Client: The target is a bacterial DUF3791 domain-containing protein: MSKEGNFLVYCIEKYKSAKHLTGKQVSELFSQYNVWDYIYSCFEALHTTGDNYIVEDIDLYIEARQQQTIA

The starting nanobody, numbered sequentially along its chain, is: QVQLQESGGGLVQAGGSLRLSCTVSGRTSSKYTLGWFRQAAGKGREFVAAMRWSDGSTYHTDSVKGRFTISKDSAKNTMYLQMNSLKPEDTAVYYCAHSPLLSLVDRAEFYNNWGQGTQVTVSS

Predicted structure:
Amino acid sequence: MSKEGNFLVYCIEKYKSAKHLTGKQVSELFSQYNVWDYIYSCFEALHTTGDNYIVEDIDLYIEARQQQTIA
Amino acid sequence: QVQLQESGGGLVQAGGSLRLSCTVSGRTSSKYTLGWFRQAAGKGREFVAAMRWSDGSTYHTDSVKGRFTISKDSAKNTMYLQMNSLKPEDTAVYYCAHSPLLSLVDRAEFYNNWGQGTQVTVSS
């Protein structure tokens, strides 16, 4: 599994744990708001982020997508 | 509404230095990222450097690493780009940009507010 794939699994597990969601729920949410593409596009920036920032950063990304203020 | 104003551009000889400033208004929280991008004539916008405002963490593109330094003055809500050892290849319009994200994103599509830009011209 690639570094990006391993990091993506890490992000899913941290988000699942933090939000008390199932893997399916997280997968559906990430697909709805293009979170997969965000993580891949910004892998270098994101994988240096600590646990406290990763979940919050994904929340901020989803919020910005819901408000249509970023791509 | 977030507003960004750049200043400090100008004409400088190769090997010289300039310091750009970007003043931010419209934010009450420190939970955002500011970036510097540049656009040379006929080219797209290129990432230069970014800073997470809350803790001052920075990331620079390889071509400017060691020559450009990003810093801030929190009291003035101002980010700086210190540009040393300037080369003609650094000639561009430099843009300050805001992102609502906490990661040091290096793609323009993740920045949601932009300044009008300041011209930097490096002569040989």

Consultant: All structures and binding effects here are predicted, not measured.

Client: Is the Leu102→Tyr, Leu104→Phe, Asn112→Trp variant a stronger binder than the starting design?

Consultant: No, it is predicted to be far weaker, with no reliable binding arrangement. In CDR3, Leu102 lies against target Tyr53, Glu56, Asp57 and Leu60, while the other two only graze the target. Tyrosine may overfill that site, though all three side chains grow.

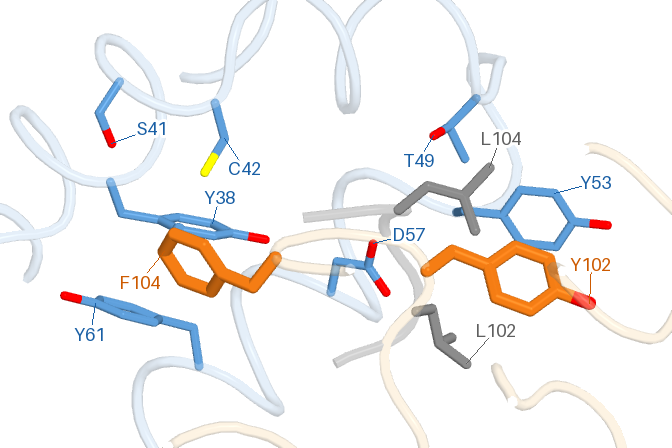
Leu102→Tyr and Leu104→Phe near target Tyr38, Tyr53 and Asp57, with old side chains gray, new ones orange and target residues blue. Dashes in these pictures mark polar contacts in a single prediction; the discussion ignores those that don't recur across predictions.

Client: Would you expect Leu101→Arg, Leu104→Val and Asp106→Leu to loosen the hold?

Consultant: Yes, sharply; no convincing complex is predicted. Positions 104 and 106 are peripheral, but Leu101 nestles among target Tyr38, Leu60, Tyr61 and Ile70. Putting a charge into that hydrophobic patch is probably costly.

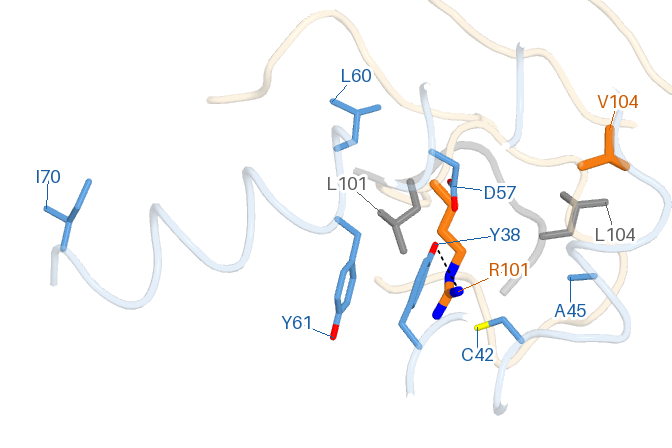
Leu101→Arg and Leu104→Val with target Tyr38, Leu60, Tyr61 and Ile70.

Client: Do Arg52→Glu, Pro100→Lys and Leu102→Lys leave binding intact?

Consultant: No, they severely impair predicted binding, leaving the placement uncertain. Arg52 in CDR2 rests on target Tyr53, and Pro100 on target Ile70. Lysines may suit the nonpolar contacts at 100 and 102 poorly, and losing proline could relax the loop.

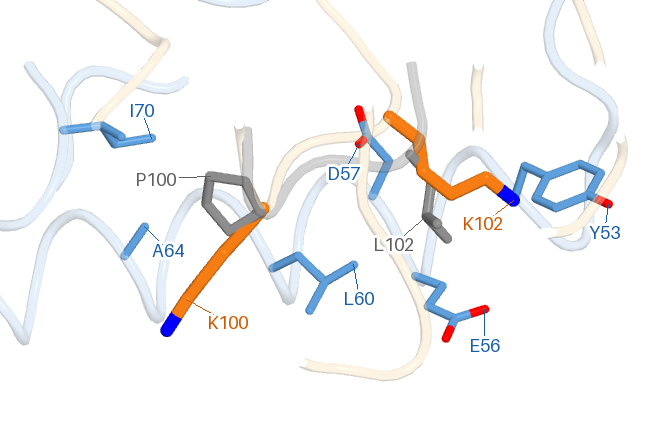
Leu102→Lys and Pro100→Lys, overlaid on the earlier pose, near target Tyr53, Leu60 and Ile70.

Client: Should Arg52→Ile and Ser54→Val go into affinity maturation?

Consultant: No; they seem to undermine predicted binding badly, and no dependable pose emerges. Both CDR2 residues meet target Tyr53, Ser54 only lightly. Short, branched isoleucine may not reproduce arginine's long reach along the ring.

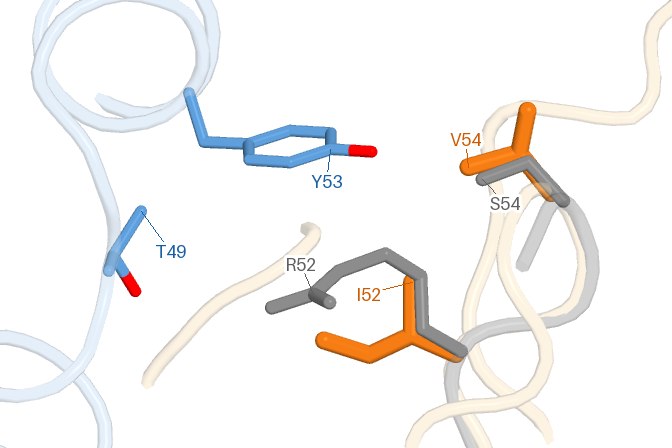
Arg52→Ile and Ser54→Val, overlaid on the earlier pose, beside target Thr49 and Tyr53.

Client: Is the Ser103→Ile, Glu109→Arg variant stronger?

Consultant: No, it is predicted to be weaker. Ile103 keeps the backbone hydrogen bond to target Asp57 but loses serine's side-chain bonds to target Tyr38 and Asp57. Binder Leu102 and Val105 also lose some packing, suggesting crowding. Arg109, at a previously marginal position, gains a salt bridge with target Asp37 and a hydrogen bond to Ser41, without rescuing the pair.

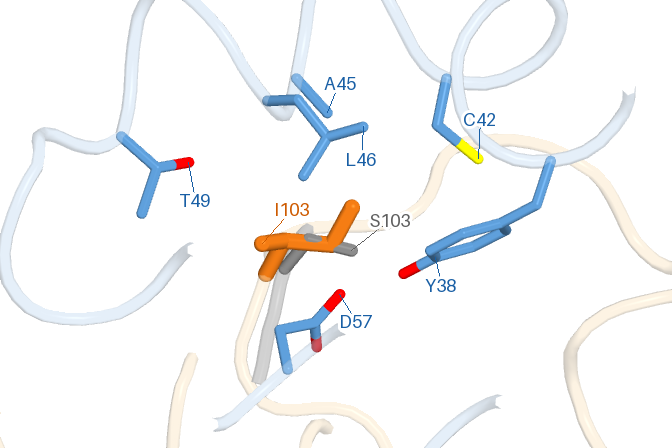
Ser103→Ile among target Tyr38, Leu46, Thr49 and Asp57.

Client: Would you expect Arg107→Lys and Phe110→Tyr to loosen the hold?

Consultant: No, they tighten it in the prediction, and this variant becomes the template. Where Arg107 leaned on target Ser41, lysine hydrogen-bonds to its backbone and touches Cys42. Tyr110 preserves phenylalanine's ring packing against target Tyr38, Ser41, Cys42 and Tyr61. Binder Arg52 gains a bond to target Thr49's backbone, while Leu102 loses packing on target Asp57. Neither mutation can be credited alone.

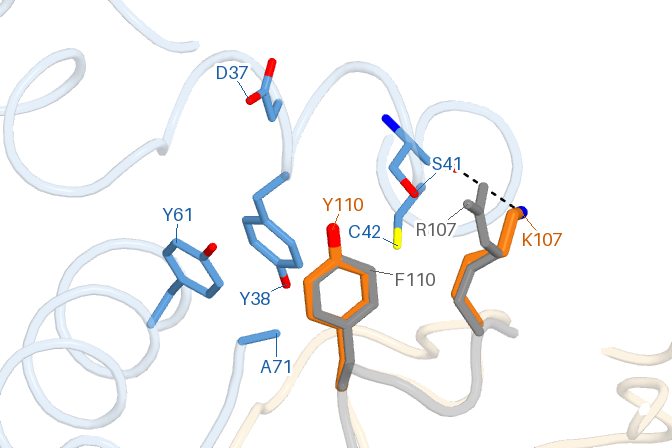
Phe110→Tyr and Arg107→Lys near target Tyr38, Ser41, Cys42 and Tyr61.

Client: Do Arg52→Pro and Tyr110→Trp leave the template's binding intact?

Consultant: No, predicted binding deteriorates greatly, with no credible docking. Proline cannot supply Arg52's hydrogen bond to target Thr49, and tryptophan may be too broad for Tyr110's site.

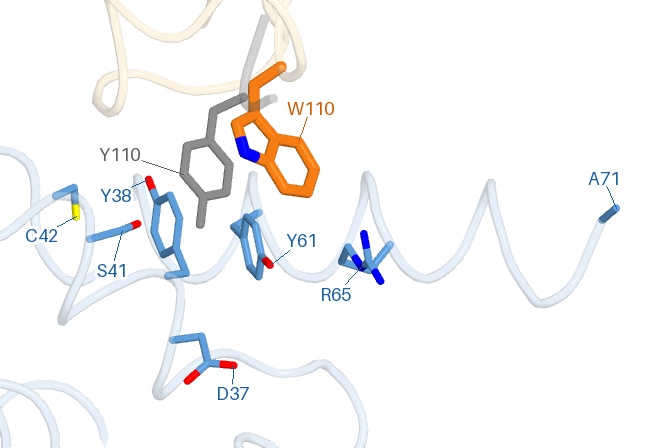
Tyr110→Trp beside target Tyr38, Ser41, Cys42 and Tyr61.

Client: Should Glu109→Lys and Tyr110→Leu go forward?

Consultant: No; they appear very damaging to predicted binding, and the pose becomes unreliable. Glu109 only brushes the target's C-terminus, so I suspect the loss of Tyr110's flat ring against target Tyr38 and Tyr61.

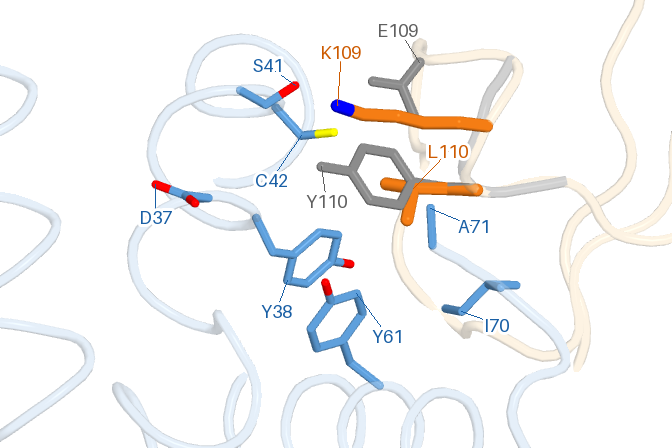
Tyr110→Leu and Glu109→Lys, overlaid on the earlier pose, near target Tyr38, Tyr61 and Ile70.

Client: Does the Tyr59→Val, Ser103→Arg, Leu104→Tyr variant bind more strongly than the template?

Consultant: No, far more weakly by prediction, without a settled placement. Tyr59 in CDR2 contacts target Ala45, and Leu104 skims it. Ser103 sits against target Leu46 and Asp57, where arginine probably lacks room despite its complementary charge.

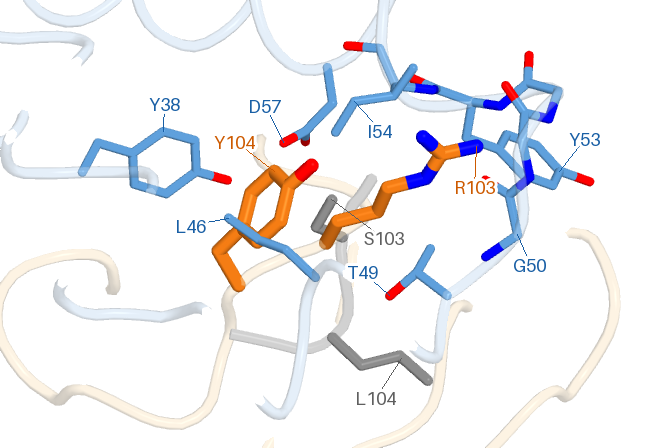
Ser103→Arg and Leu104→Tyr, overlaid on the earlier pose, near target Leu46, Thr49 and Asp57.

Client: Would Lys31→Ser, Ser103→Tyr and Asn112→Phe loosen the hold?

Consultant: Yes, greatly; the modelled complex is no longer trustworthy. Serine cannot form the salt bridge from Lys31 in CDR1 to target Glu56, and tyrosine again adds bulk at 103. Asn112 makes only glancing contact, so it seems the lesser suspect.

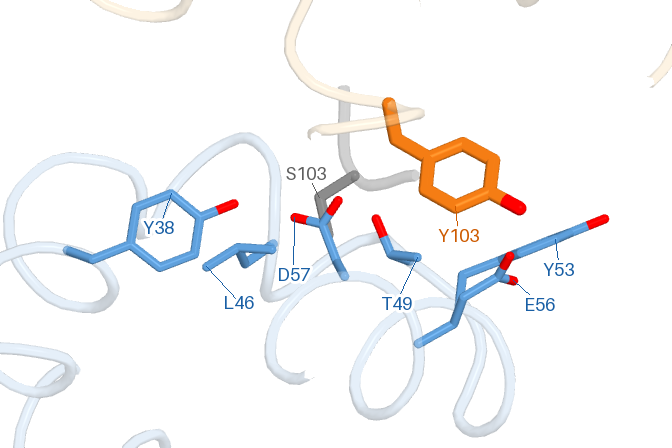
Ser103→Tyr near target Tyr38, Leu46 and Asp57.

Client: Does binding survive Arg52→Leu, Asp106→Glu and Tyr110→Ile?

Consultant: No, it is predicted to suffer heavily, with no clear pose. The change at peripheral 106 is conservative. Losing Arg52's reach to target Thr49 and Tyr53, Tyr110's aromatic packing, or both seems the likelier cause.

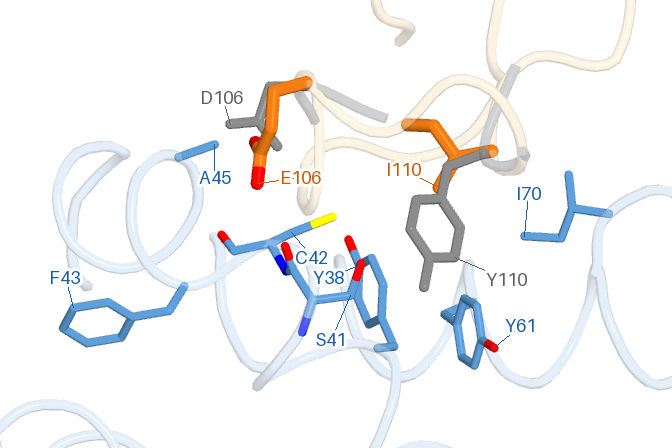
Tyr110→Ile and Asp106→Glu, overlaid on the earlier pose, near target Tyr38, Cys42 and Tyr61.

Client: Do Ser103→Arg and Leu104→Ile belong in the maturation round?

Consultant: No; predicted binding falls steeply and the docking is uncertain. Isoleucine is a modest change at a fringe position, which again points toward arginine crowding target Leu46 and Asp57.

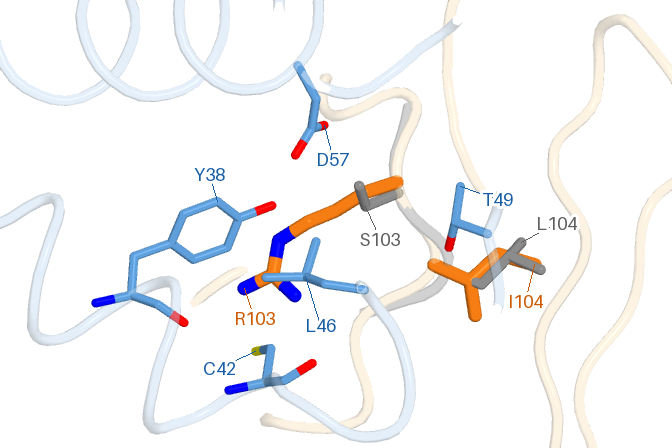
Ser103→Arg and Leu104→Ile, overlaid on the earlier pose, near target Leu46, Thr49 and Asp57.

Client: Is the Tyr110→Arg, Asn112→Leu variant stronger?

Consultant: No, it is computed to be much weaker, with no firm placement. Asn112 only skirts target Thr69 and Ile70, whereas Arg110 brings a flexible, charged chain to a site that seems to prefer a ring.

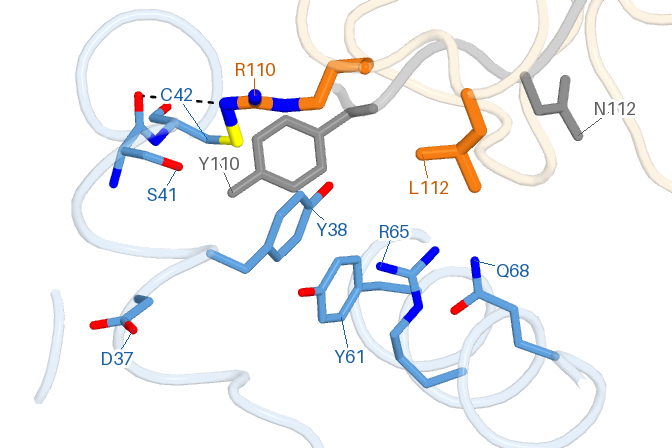
Tyr110→Arg and Asn112→Leu with target Tyr38, Tyr61 and Gln68.

Client: Would you expect Leu102→Met, Ser103→Ile and Leu104→Phe to loosen the hold?

Consultant: Yes, considerably, and the predicted pose shifts. Positions 102 and 103 both lose their backbone bonds to target Asp57. Met102 hardly reaches the target, Ile103 moves to target Ile62, Glu63 and Gln66, and Phe104 makes a backbone bond to Gln66. Binder Leu101 also leaves target Ile70. The altered loop may no longer fit its original site.

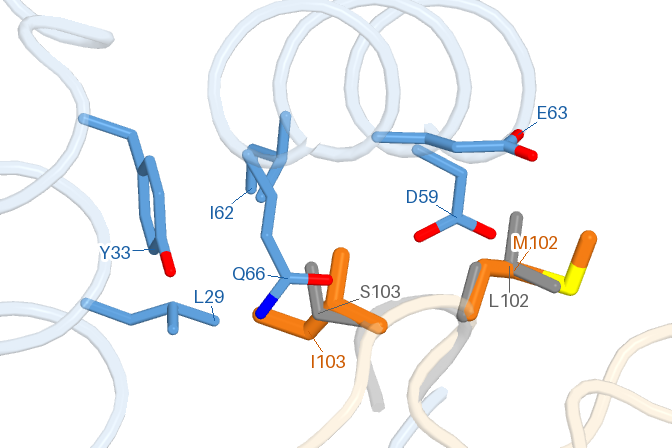
Ser103→Ile and Leu102→Met near target Asp59, Ile62, Glu63 and Gln66, with the old binder overlaid on the new pose.

Client: Do Tyr59→Phe, Ser103→Ala and Val105→Thr leave binding intact?

Consultant: Yes, and they improve it in the prediction, making this the new template. Ala103 gives up serine's side-chain bond to target Asp57 but keeps the backbone bond and the contact with Leu46, so smallness seems to matter more than the hydroxyl. Phe59 loses steady contact, Thr105 loses valine's packing on target Tyr38 and Cys42, and binder Arg52 releases target Thr49. Meanwhile, binder Lys31 and Leu102 gain packing on target Glu56 and Asp57 respectively, and binder Tyr110 hydrogen-bonds to target Ser41. The loop may seat better, though no single mutation is isolated.

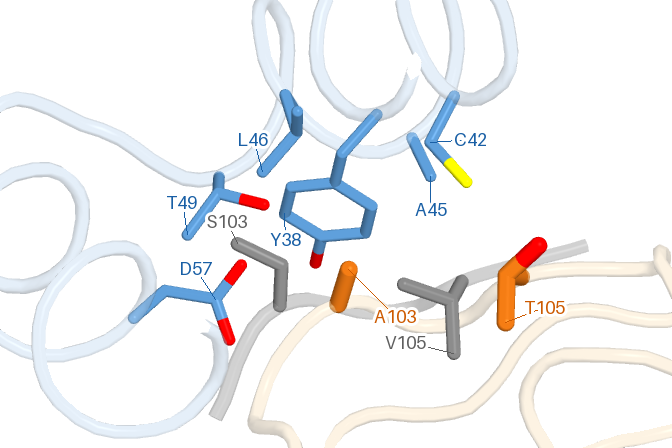
Ser103→Ala and Val105→Thr near target Cys42, Leu46 and Asp57.

Client: Should Leu101→Ile, Thr105→Trp and Lys107→Gln go forward?

Consultant: No; they seem to erode predicted binding drastically, leaving no reliable complex. Thr105 and Lys107 now touch the target only lightly. Tryptophan may clash near target Cys42, or isoleucine's different branching may spoil Leu101's hydrophobic fit.

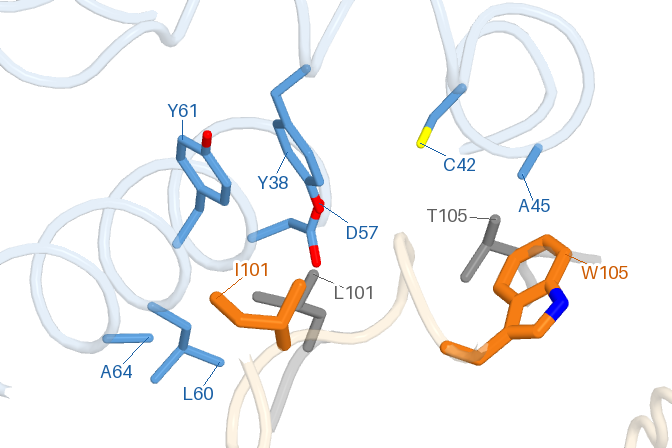
Leu101→Ile and Thr105→Trp with target Tyr38, Cys42, Leu60 and Tyr61.

Client: Is the Pro100→Arg, Leu102→Ile, Glu109→Trp variant stronger than the template?

Consultant: No, it is predicted to be far weaker, with its placement unresolved. Glu109 is marginal, but arginine replaces Pro100's compact contact with target Ile70, and branching close to the backbone at 102 could disturb the bond to target Asp57.

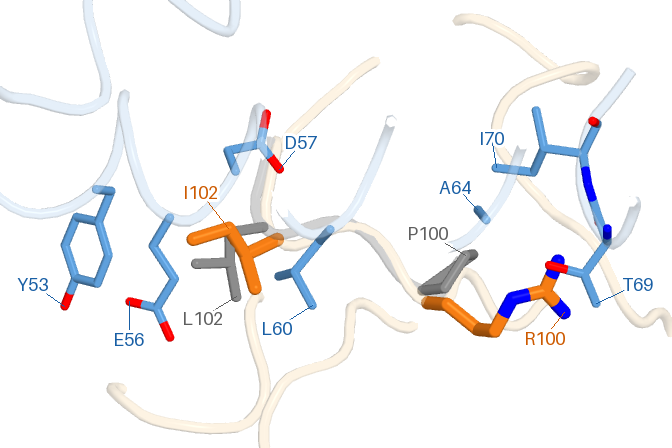
Leu102→Ile and Pro100→Arg, overlaid on the earlier pose, near target Asp57, Leu60 and Ile70.

Client: Would Leu102→Phe and Tyr110→Ile loosen the hold?

Consultant: Yes, dramatically; no convincing pose is predicted. Phenylalanine may be too large between target Tyr53 and Leu60, while isoleucine removes Tyr110's ring and its bond to target Ser41.

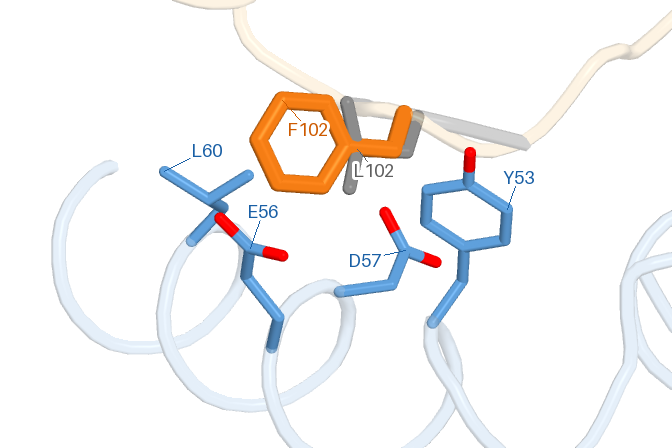
Leu102→Phe, overlaid on the earlier pose, among target Tyr53, Glu56, Asp57 and Leu60.

Client: Which design is best overall?

Consultant: The template carrying Tyr59→Phe, Ser103→Ala, Val105→Thr, Arg107→Lys and Phe110→Tyr. It is predicted to bind far better than the start, through a confidently modelled interface.

Its sequence is: QVQLQESGGGLVQAGGSLRLSCTVSGRTSSKYTLGWFRQAAGKGREFVAAMRWSDGSTFHTDSVKGRFTISKDSAKNTMYLQMNSLKPEDTAVYYCAHSPLLALTDKAEYYNNWGQGTQVTVSS

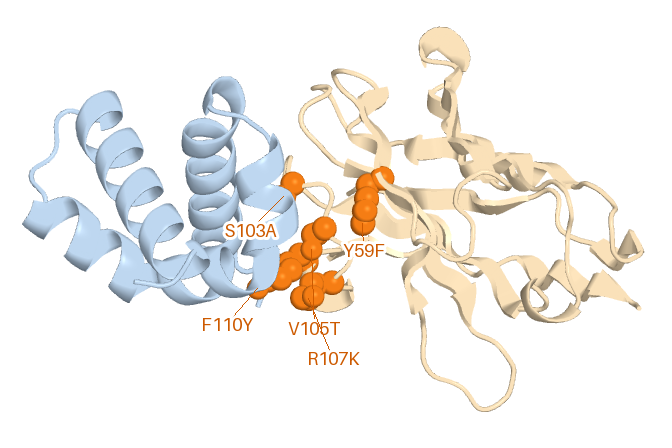
The final complex, with the target pale blue, the binder pale orange and side chains differing from the start as orange spheres.

Client: What does this target want from a binder?

Consultant: The predictions favor a closely fitted CDR3 against its helices. That means Pro100 on target Ile70, leucine at 101 against target Tyr38, Leu60 and Tyr61, and leucine at 102 between target Tyr53 and Leu60. A small residue at 103 accompanies backbone bonds from both 102 and 103 to target Asp57. Position 110 suits phenylalanine or tyrosine, whose hydroxyl can reach target Ser41. Around this core, binder Lys31 pairs with target Glu56, binder Arg52 and Asp55 engage target Tyr53, and binder Asn112 bonds to target Thr69's backbone.

The predictions disfavor bulk at 103, charges at 100 to 102, reshaping either leucine, replacing Arg52, and tryptophan or nonaromatic residues at 110. Because mutations always come in combination, each of these preferences remains an inference.